The target is a type II toxin-antitoxin system VapC family toxin from Methanosarcinales; the sequence may be one domain of it.

Target sequence: MILLDNTALSAFAHIDRLDIPSKLFGETFISESVYYEGILKAKKSERVDRIINCIKEGLIKITAHITL

Starting antibody Fv, VH and VL, each numbered sequentially from its own first residue: VH: QVQLLQGGAGLLKPSETLSLTCAVYGGDLLGSLLSWIRQPPGKGLEWIGEISEFGFKAYNPSLESRISISVDTSKNQVFLRVRFVTAADTAVYFCSGYYSDDDSPKLNQIWGQGTMVTVSS VL: DIVMTQSPLSLPVTPGEPASISCRSSQSLLDEYGENELVWYLQKPGQAPHLLIYLASNLDSGVPGRFSGSGSGTDFTLKISRVEVEDVGVYYCMQSLQDPDTFGQGTKLEIK

Predicted complex (target, then binder):
């Protein structure tokens, strides 16, 4: 399992490869602060669409913990 | 359809505290970012601040000392308080947020109907 | 704060004619992904603003194809290819690159 920071989350979303973290490391999480900065503040974009889709599919999960 | 329904006091005296509510109807919008924006009569728009369901928030520095924004997820509501109001706080106050449908990742921006707030002299 | 400057502030138009609105920012709106954090809103009389265009050039869902946005960096343009009566209202540009979000002064589009 792995916790992505905003830089990693955004980079994989940008290249449309949000499948890679789960393939390599299993369960994939982002913190509530990364969700705020990377999705909510970014608002509408193709990159954000990809992240939201992965969250709705269960490929990425949101956690209250900053570190696992 | 998701709607933002606004409530709160519309007529205030100087030095009072403005209290407004923004309630989500027809869905759960509090997993997104909700913002407050105001518009003085006949003038442009001013961003007040924003809050997420998790309590992450940002305020306009020009107002930061006088405002607070909070969320009550059990009531599906967001609140704005503005302390020590003056005539300069007379405006229509809007809440706004983003919502995605169950079958789409695309966010749609939704606005409340606006609340006219008048600060008398 | 990033200052947003619109021109013209008043835009009388005959239905069927094109319209063009300029928005200039005091600094570049390009983010680290090469996207311009620039939004266009329309506020019809008596209504809340509604989103027309995001990231400078993407039409929001349900926005008629006669609307288009262009520009990059500090200079942005909203165009309406053929103005219709329902297009009247005040158009605002807004930047979302930095807190606080800031708006242009607005451009009032009206039928002459």
């Amino acid at each position: 399992m792995i916790l992505l920071d905003n830089t990693a989350l955004s980079a994989f979303a940008h290249i449309d490869r949000l499948d890679i973290p789960s393939k390599l490391f299993g369960e994939t999480f982002i913190s509530e602060s990364v969700y705020y900065e990377g999705i909510l503040k970014a608002k509408k974009s193709e990159r954000v669409d990809r992240i939201i889709n992965c969250i709705k599919e269960g490929l990425i999960k949101i956690t209250a913990h900053i570190t696992l | 359809q998701v709607q933002l329904l606004q409530g709160g006091a519309g007529l205030l005296k100087p030095s009072e505290t403005l209290s407004l509510t923004c309630a989500v109807y027809g869905g759960d919008l509090l997993g997104s970012l909700l913002s407050w924006i105001r518009q003085p009569p006949g003038k442009g728009l001013e961003w007040i601040g924003e809050i997420s369901e998790f309590g992450f928030k940002a305020y306009n520095p020009s107002l930061e000392s006088r405002i607070s924004i909070s969320v009550d997820t059990s009531k599906n509501q967001v609140f704005l308080r503005v302390r020590f109001v003056t005539a300069a706080d007379t405006a229509v106050y809007f809440c706004s947020g983003y919502y995605s449908d169950d079958d789409s990742p695309k966010l749609n921006q939704i606005w409340g109907q606006g609340t006219m707030v008048t600060v008398s002299s | 704060d990033i200052v947003m400057t619109q021109s013209p502030l008043s835009l009388p138009v005959t239905p069927g004619e094109p319209a063009s609105i300029s928005c200039r920012s005091s600094q570049s709106l390009l983010d680290e992904y090469g996207e311009n954090e620039l939004v266009w809103y329309l506020q019809k009389p008596g209504q809340a603003p509604h989103l027309l265009i995001y990231l400078a050039s993407n039409l929001d869902s349900g926005v008629p194809g006669r609307f288009s946005g262009s520009g990059s960096g500090t200079d942005f343009t909203l165009k309406i290819s053929r103005v219709e009566v329902e297009d009247v209202g005040v158009y605002y540009c807004m930047q979302s690159l930095q807190d606080p979000d800031t708006f242009g002064q607005g451009t009032k589009l009206e039928i002459k």

Everything reported here, structures and outcomes alike, is computed by a model; no assay has measured any of it.

## VH Tyr98 and VL Tyr54

Could VH Tyr98Asp + VL Tyr54Lys cost the binder some of its grip on the target? Yes, the predicted grip loosens by a wide margin, and the starting design remains the template, the best design so far. In the template, Tyr98 in CDR-H3 lies against the target's Lys43 and Lys44, while Tyr54, a VL framework residue, also covers Lys44. Asp98 trades that contact for a salt bridge with Lys44, and Lys54 still rests on Lys44. Elsewhere, VH Lys106 loses its salt bridge with the target's Asp49, and VL Asp60 loses its own with Lys44. One likely reason is that Lys54 sets a positive charge beside a lysine, though the pair can't be separated here.

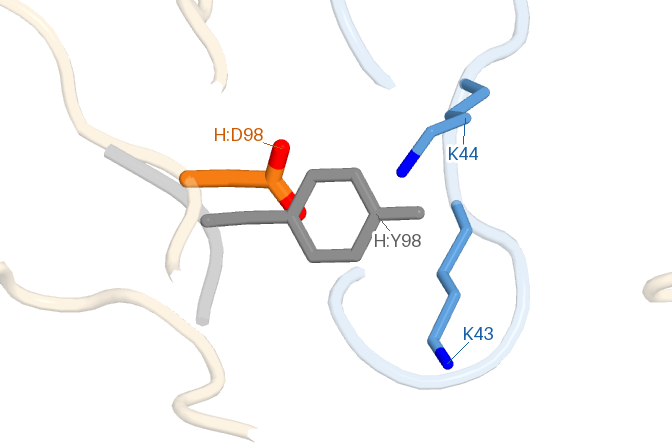
VH Tyr98Asp beside the target's Lys43 and Lys44, with the old side chain in gray, the new one in orange and the target's residues in blue. Dashes in these pictures mark polar contacts in a single prediction; the text follows the consensus of the predictions, so the two can differ.

## VH Glu53 and Phe56

I'm deciding whether to order the VH Glu53Asp + Phe56Gln mutant. Does it bind the target better or worse than the template? Better; predicted binding improves, and this mutant becomes the template. Both positions are in CDR-H2. Glu53 has no steady contact with the target, whereas Asp53 hydrogen-bonds to the target's Tyr35 and packs against it. Phe56 lies on Glu32, Ser33 and Tyr36; Gln56 keeps Tyr36 and adds a side-chain hydrogen bond to the backbone of Glu32. VH Glu50 also gains a salt bridge with Lys43, while two backbone hydrogen bonds from CDR-H3 to Lys56 disappear. The gain probably reflects polar side chains finding polar partners, but the two substitutions share the credit.

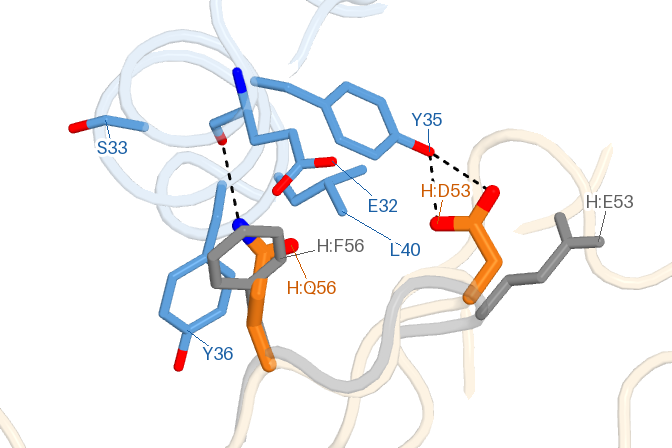
VH Glu53Asp and Phe56Gln near the target's Glu32, Ser33, Tyr35, Tyr36 and Leu40, with the old binder laid onto the new pose.

## VH Ser52 and Phe54

Tell me if VH Ser52Ile + Phe54His compromises binding. Yes, the model expects binding to be badly compromised, so the template stays. Ser52, in CDR-H2, only grazes the target's Tyr36 and Leu40, and Ile52 makes fuller contact with both. Phe54, in the same loop, covers Glu32, Tyr35 and Ile62; His54 keeps no more than a light touch on Glu32. The neighboring Asp53 also loses its hydrogen bond and its packing on Tyr35. The likeliest reason is that the smaller, more polar histidine doesn't replace the phenylalanine's greasy surface, and the extra contact from Ile52 doesn't make up for it.

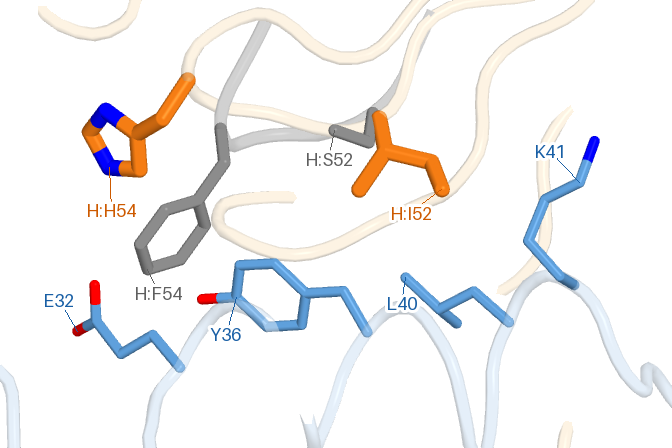
VH Ser52Ile and Phe54His near the target's Glu32, Tyr36, Leu40 and Lys41, with the old binder laid onto the new pose.

## VH Leu30, VH Gln56 and VL Tyr33

Could VH Leu30Ile + Gln56Ala + VL Tyr33Ser cost the binder some of its grip? It could: the predicted grip loosens greatly, and the template is unchanged. In CDR-H1, Ile30 packs on the target's Lys56 just as Leu30 does. In CDR-H2, Ala56 still rests on Tyr36 but gives up the glutamine's hydrogen bond to the backbone of Glu32. In CDR-L1, Tyr33 hydrogen-bonds to Asn6 and Ser10 and packs on Arg47, and Ser33 reaches none of them steadily. The loss plausibly comes from trimming away reach and polar groups at VH 56 and VL 33, in shares that can't be told apart.

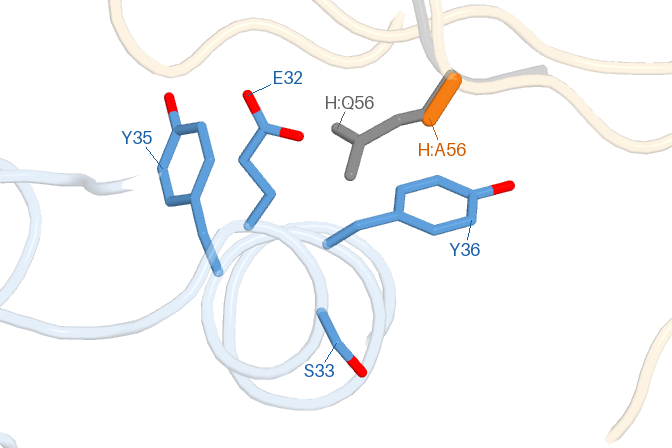
VH Gln56Ala near the target's Glu32, Ser33, Tyr35 and Tyr36.

## VH Leu33, VL Glu32 and VL Asp99

I'm weighing up the VH Leu33Arg + VL Glu32Val + Asp99Ser mutant. Is it a better or a worse binder than the template? Worse; predicted binding drops steeply, and the template holds. Leu33, in CDR-H1, packs on the target's Tyr36 and Leu40. Arg33 keeps Leu40 and hydrogen-bonds to its backbone, but it leaves Tyr36 and brings its positive charge close to Lys43. In CDR-L1, Glu32 makes only slight contact with Asn6, and Val32 makes none that lasts. In CDR-L3, Asp99 forms a salt bridge with Lys41 that Ser99 can't form. The probable theme is charge: this lysine-rich patch gains a positive group and loses negative ones.

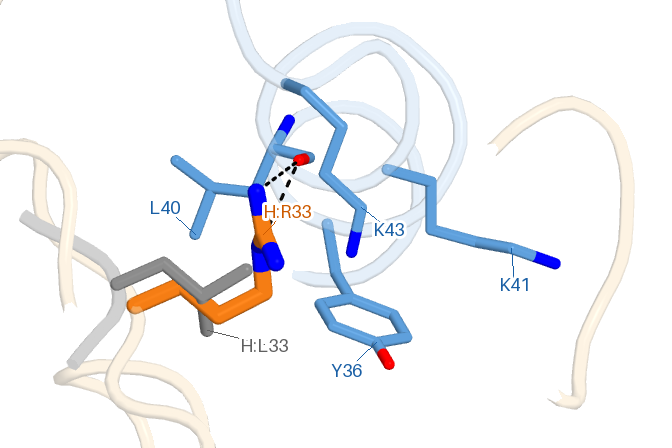
VH Leu33Arg near the target's Tyr36, Leu40, Lys41 and Lys43.

## VL Tyr33, Glu37 and Asp60

Does VL Tyr33Gln + Glu37Gln + Asp60Tyr compromise binding? It doesn't; the prediction is that it strengthens binding, and this mutant becomes the template. In CDR-L1, Tyr33 hydrogen-bonds to the target's Asn6 and Ser10 and packs on Arg47. Gln33 stays on Arg47 and hydrogen-bonds to His14 instead. Gln37 touches Ala42 as lightly as Glu37 does. In CDR-L2, Asp60 only skims Lys44, while Tyr60 packs on it. VL Glu32 also picks up a hydrogen bond to Asn6. A tyrosine ring lying over the long lysine side chain may help, though nothing here isolates it from the other two substitutions.

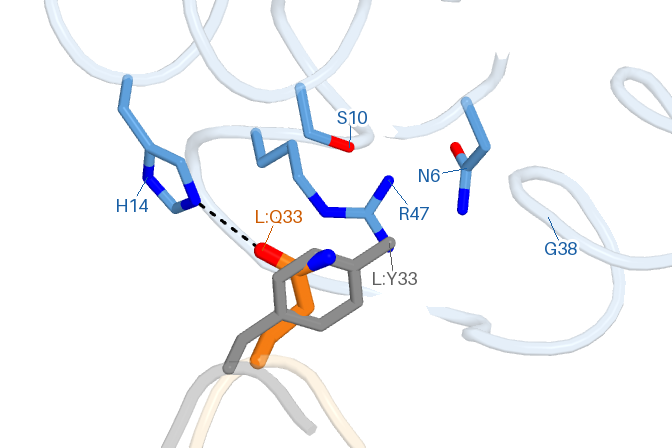
VL Tyr33Gln near the target's Asn6, Ser10, His14, Gly38 and Arg47.

## VH Leu33, VL Leu55 and VL Asp99

Could VH Leu33Asp + VL Leu55Phe + Asp99Glu cost the binder some of its grip? Yes, and heavily, by the model's reckoning; the template stays put. In the template, Leu33 (CDR-H1) packs on the target's Tyr36 and Leu40, Leu55 (CDR-L2) covers Ser45, and Asp99 (CDR-L3) pairs with Lys41. The model can't place this mutant on the target with any confidence, so there are no new contacts to read. A fair suspicion is that Asp33 puts a charge where the template has a greasy contact, but the contacts can't confirm it.

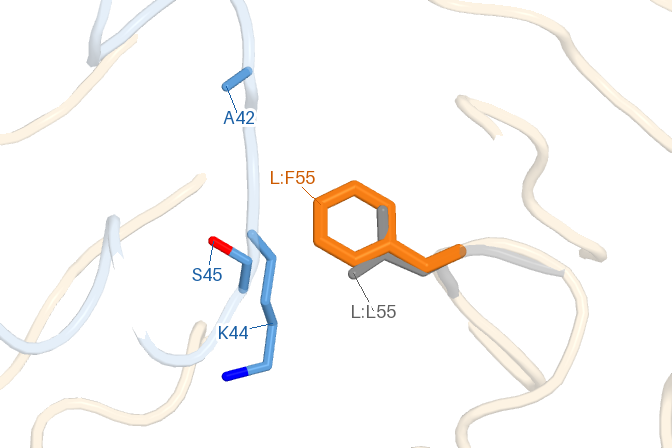
VL Leu55Phe near the target's Ala42, Lys44 and Ser45, with the mutant laid onto the earlier design's pose.

## VH Asn108 and VL Asp101

Suppose I'm about to order the VH Asn108Gly + VL Asp101Glu mutant. Should I expect better or worse binding than the template gives? Neither; it's predicted to be about the same, and the template isn't replaced. Residue 108, in CDR-H3, has no steady contact with the target as asparagine or as glycine. In CDR-L3, Asp101 forms a salt bridge with Lys43, and so does Glu101. Around them, VH Asp102 gains a salt bridge with Lys56, while the backbone of VH Ser100 lets go of its hydrogen bond to that same lysine. The even result fits a swap of one acid for another that keeps its partner.

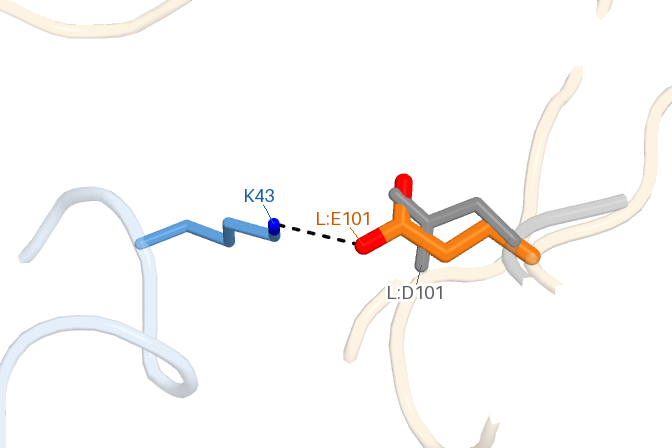
VL Asp101Glu beside the target's Lys43.

## VH Gly31 and VL Asp99

Tell me if VH Gly31Ala + VL Asp99Glu compromises binding. No, predicted binding is about as it was, and the template carries on unchanged. In CDR-H1, the backbone of Gly31 hydrogen-bonds to the target's Tyr35. Ala31 loses that bond but packs on Ile52 and Lys56. In CDR-L3, Glu99 keeps the salt bridge with Lys41 that Asp99 makes. Two other contacts go: VH Leu30 on Lys56, and the salt bridge between VH Glu50 and Lys41. Small gains and losses seem to cancel.

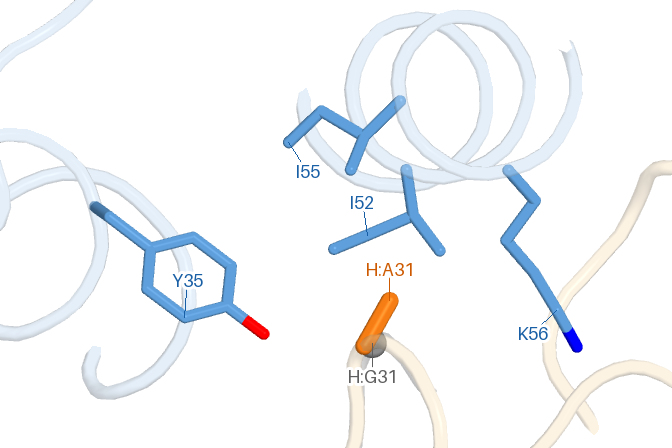
VH Gly31Ala near the target's Tyr35, Ile52, Ile55 and Lys56.

## VH Gly31, VH Asn108 and VL Asp31

Could VH Gly31Tyr + Asn108Gly + VL Asp31Asn cost the binder some of its grip? No, the predicted grip tightens, and this mutant becomes the template. In CDR-H1, Gly31 offers only its backbone hydrogen bond to the target's Tyr35. Tyr31 gives that up and spreads over Tyr35, Ile52, Ile55 and Lys56. Gly108 (CDR-H3) still has no steady contact, and Asn31 (CDR-L1) only brushes Arg47. VH Asp102 gains a salt bridge with Lys56, while VL Glu32 loses its hydrogen bond to Asn6. The large aromatic side chain is the likeliest source of the gain, since the other two substitutions add little contact of their own, but they aren't tested apart.

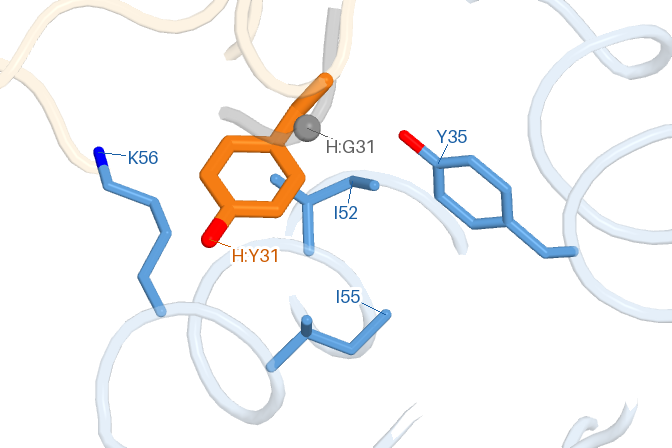
VH Gly31Tyr near the target's Tyr35, Ile52, Ile55 and Lys56.

## VH Ser32, VL Tyr54 and VL Tyr60

Next to consider for ordering is the VH Ser32Gln + VL Tyr54Trp + Tyr60Phe mutant. Does it bind better or worse than the template? Worse; predicted binding drops, and the template remains. Yet the local contacts look healthy. In CDR-H1, Gln32 grazes the target's Tyr35 and Leu40 just as Ser32 does. In the VL framework, Trp54 keeps Lys44 and adds Ser45. In CDR-L2, Phe60 stays on Lys44. The visible loss is VH Glu50's packing on Tyr36, and that alone doesn't explain the result.

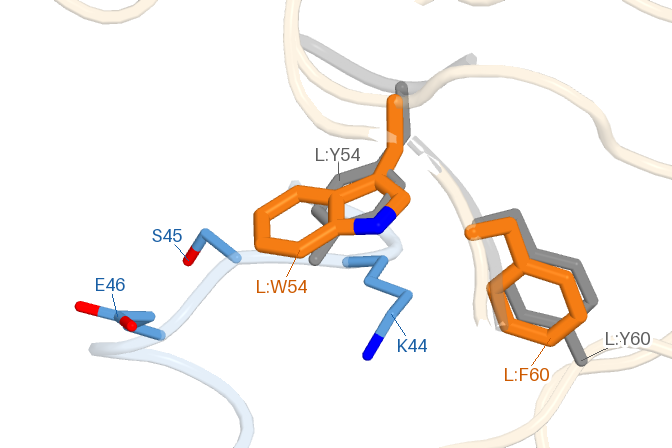
VL Tyr54Trp and Tyr60Phe near the target's Lys44, Ser45 and Glu46.

## VH Tyr98, VL Gln37 and VL Leu55

Is binding compromised by VH Tyr98His + VL Gln37Ile + Leu55His? Yes, the model predicts weaker binding, and the template is kept. In CDR-H3, Tyr98 spans the target's Lys43 and Lys44, while His98 covers only Lys43. In CDR-L1, Gln37 packs on Ala42, and Ile37 has only faint contact with Lys41 and Ala42. In CDR-L2, His55 stays on Ser45 and adds side-chain hydrogen bonds to the backbones of Ala42 and Lys44. VL Gln33 loses a hydrogen bond to Arg47. Reduced cover at VH 98 and VL 37 may outweigh the new bonds, but the three substitutions can't be untangled.

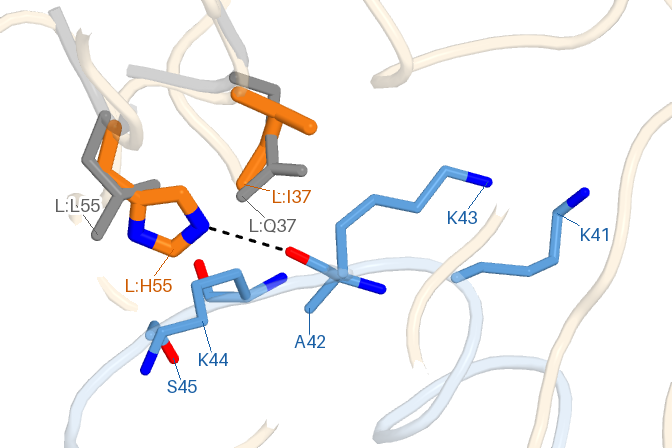
VL Leu55His and Gln37Ile near the target's Lys41, Ala42, Lys43, Lys44 and Ser45.

## VH Ser32, VH Phe54 and VL Tyr54

Could VH Ser32Asp + Phe54Trp + VL Tyr54Lys cost the binder some of its grip? Yes, a great deal of it, according to the prediction, and the template stands. Ser32 (CDR-H1) has slight contact with the target's Tyr35 and Leu40, Phe54 (CDR-H2) covers Glu32, Tyr35 and Ile62, and VL Tyr54 (framework) lies on Lys44. With all three changed, the model finds no placement it trusts, so the new contacts are unknown. The bulkier tryptophan may not fit where phenylalanine does, and Lys54 again brings a positive charge toward Lys44; either could contribute.

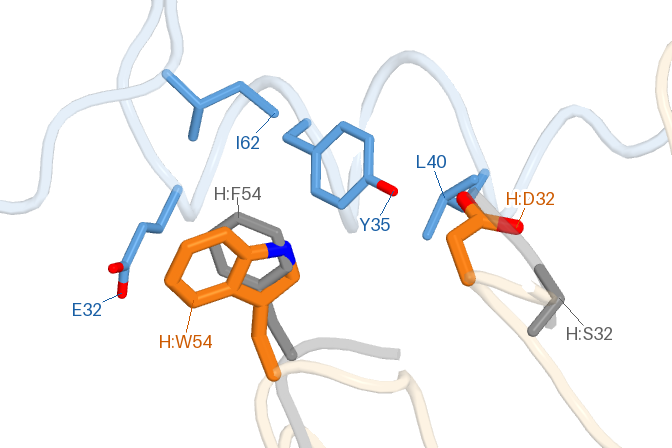
VH Ser32Asp and Phe54Trp near the target's Glu32, Tyr35, Leu40 and Ile62, with the mutant laid onto the earlier design's pose.

## VH Glu50, VH Phe54 and VL Ser96

Would the VH Glu50Arg + Phe54Ile + VL Ser96Lys mutant be a better or worse order than the template? Worse; predicted binding falls sharply, and the template is retained. In CDR-H2, Glu50 hydrogen-bonds to the target's Tyr36 and forms salt bridges with Lys41 and Lys43. Arg50 only brushes Ile62, Thr63 and Ala64. Ile54 moves to Ile55 and Lys56, and in CDR-L3 Lys96 leaves Lys43 for Ala64 and Ile66. The whole binder sits differently on the target. Charge is the natural suspect: two new positive groups would face lysines in the old pose.

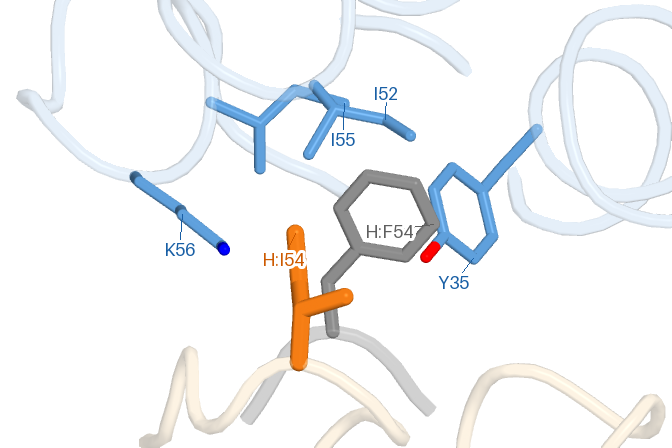
VH Phe54Ile near the target's Tyr35, Ile52, Ile55 and Lys56, with the old binder laid onto the new pose.

## VH Glu50, VH Ser52 and VL Asp99

Tell me if VH Glu50Trp + Ser52Leu + VL Asp99Gln compromises binding. It does, severely, in the model's view, and the template is not displaced. Glu50 (CDR-H2) and Asp99 (CDR-L3) both form salt bridges with the target's Lys41, and Glu50 holds Lys43 as well; Ser52 (CDR-H2) only skims Tyr36 and Leu40. No dependable pose emerges for the mutant, so its contacts can't be read. Removing two acids that face lysines is a plausible cause.

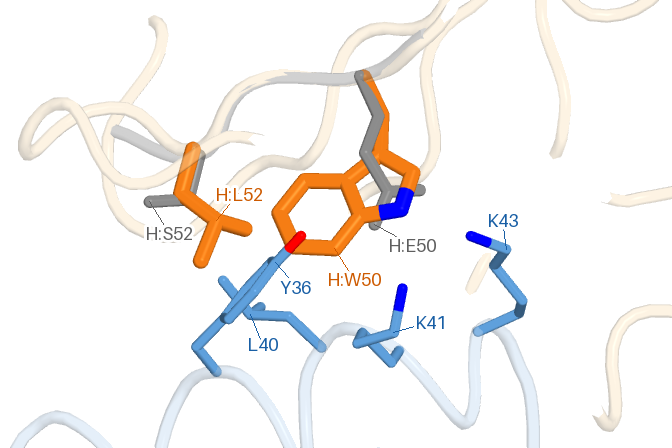
VH Glu50Trp and Ser52Leu near the target's Tyr36, Leu40, Lys41 and Lys43, with the mutant laid onto the earlier design's pose.

## The best design

Which design stands at the end? It is the VH Gly31Tyr + Asn108Gly + VL Asp31Asn mutant, which also carries VH Glu53Asp + Phe56Gln and VL Tyr33Gln + Glu37Gln + Asp60Tyr. It is predicted to bind far better than the starting design.

Final sequence: VH: QVQLLQGGAGLLKPSETLSLTCAVYGGDLLYSLLSWIRQPPGKGLEWIGEISDFGQKAYNPSLESRISISVDTSKNQVFLRVRFVTAADTAVYFCSGYYSDDDSPKLGQIWGQGTMVTVSS VL: DIVMTQSPLSLPVTPGEPASISCRSSQSLLNEQGENQLVWYLQKPGQAPHLLIYLASNLYSGVPGRFSGSGSGTDFTLKISRVEVEDVGVYYCMQSLQDPDTFGQGTKLEIK

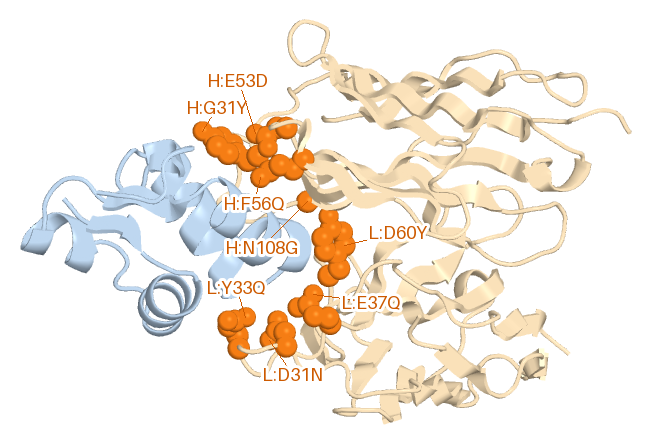
The whole final complex, with the target in pale blue, the binder in pale orange and the side chains that differ from the start as orange spheres.

## What this target wants from a binder

What do the predictions favor? First, acids facing the target's lysines. VH Glu50 and VL Asp99 and Asp101 pair with Lys41 and Lys43, and the mutants that replace VH Glu50, or put Ser or Gln at VL 99, all fare far worse, always with other changes alongside. Glutamate seems tolerable at VL 101 and perhaps at VL 99, where one mutant holds level and another fails in company.

Second, greasy and aromatic cover in the right places. VH Phe54 sits on Glu32, Tyr35 and Ile62, and His, Trp and Ile there all appear in much weaker mutants. VH Leu33 suits Tyr36 and Leu40 better than Arg or Asp appears to. VH Tyr31 reaches Tyr35, Ile52, Ile55 and Lys56, where Ala only breaks even. Tyrosines at VH 98, VL 54 and VL 60 lie along Lys43 and Lys44, and none of the replacements tried from the final design comes in a mutant that improves on it.

Third, polar side chains that find partners: VH Asp53 with Tyr35, VH Gln56 with the backbone of Glu32, and VL Gln33 with Arg47.

What is best avoided? Positive charge near the lysines, as at VH 33, VH 50, VL 54 and VL 96, and larger greasy residues at VH 52. Because the substitutions always arrive in groups, these remain leanings rather than proofs, and only an experiment can show whether the design binds.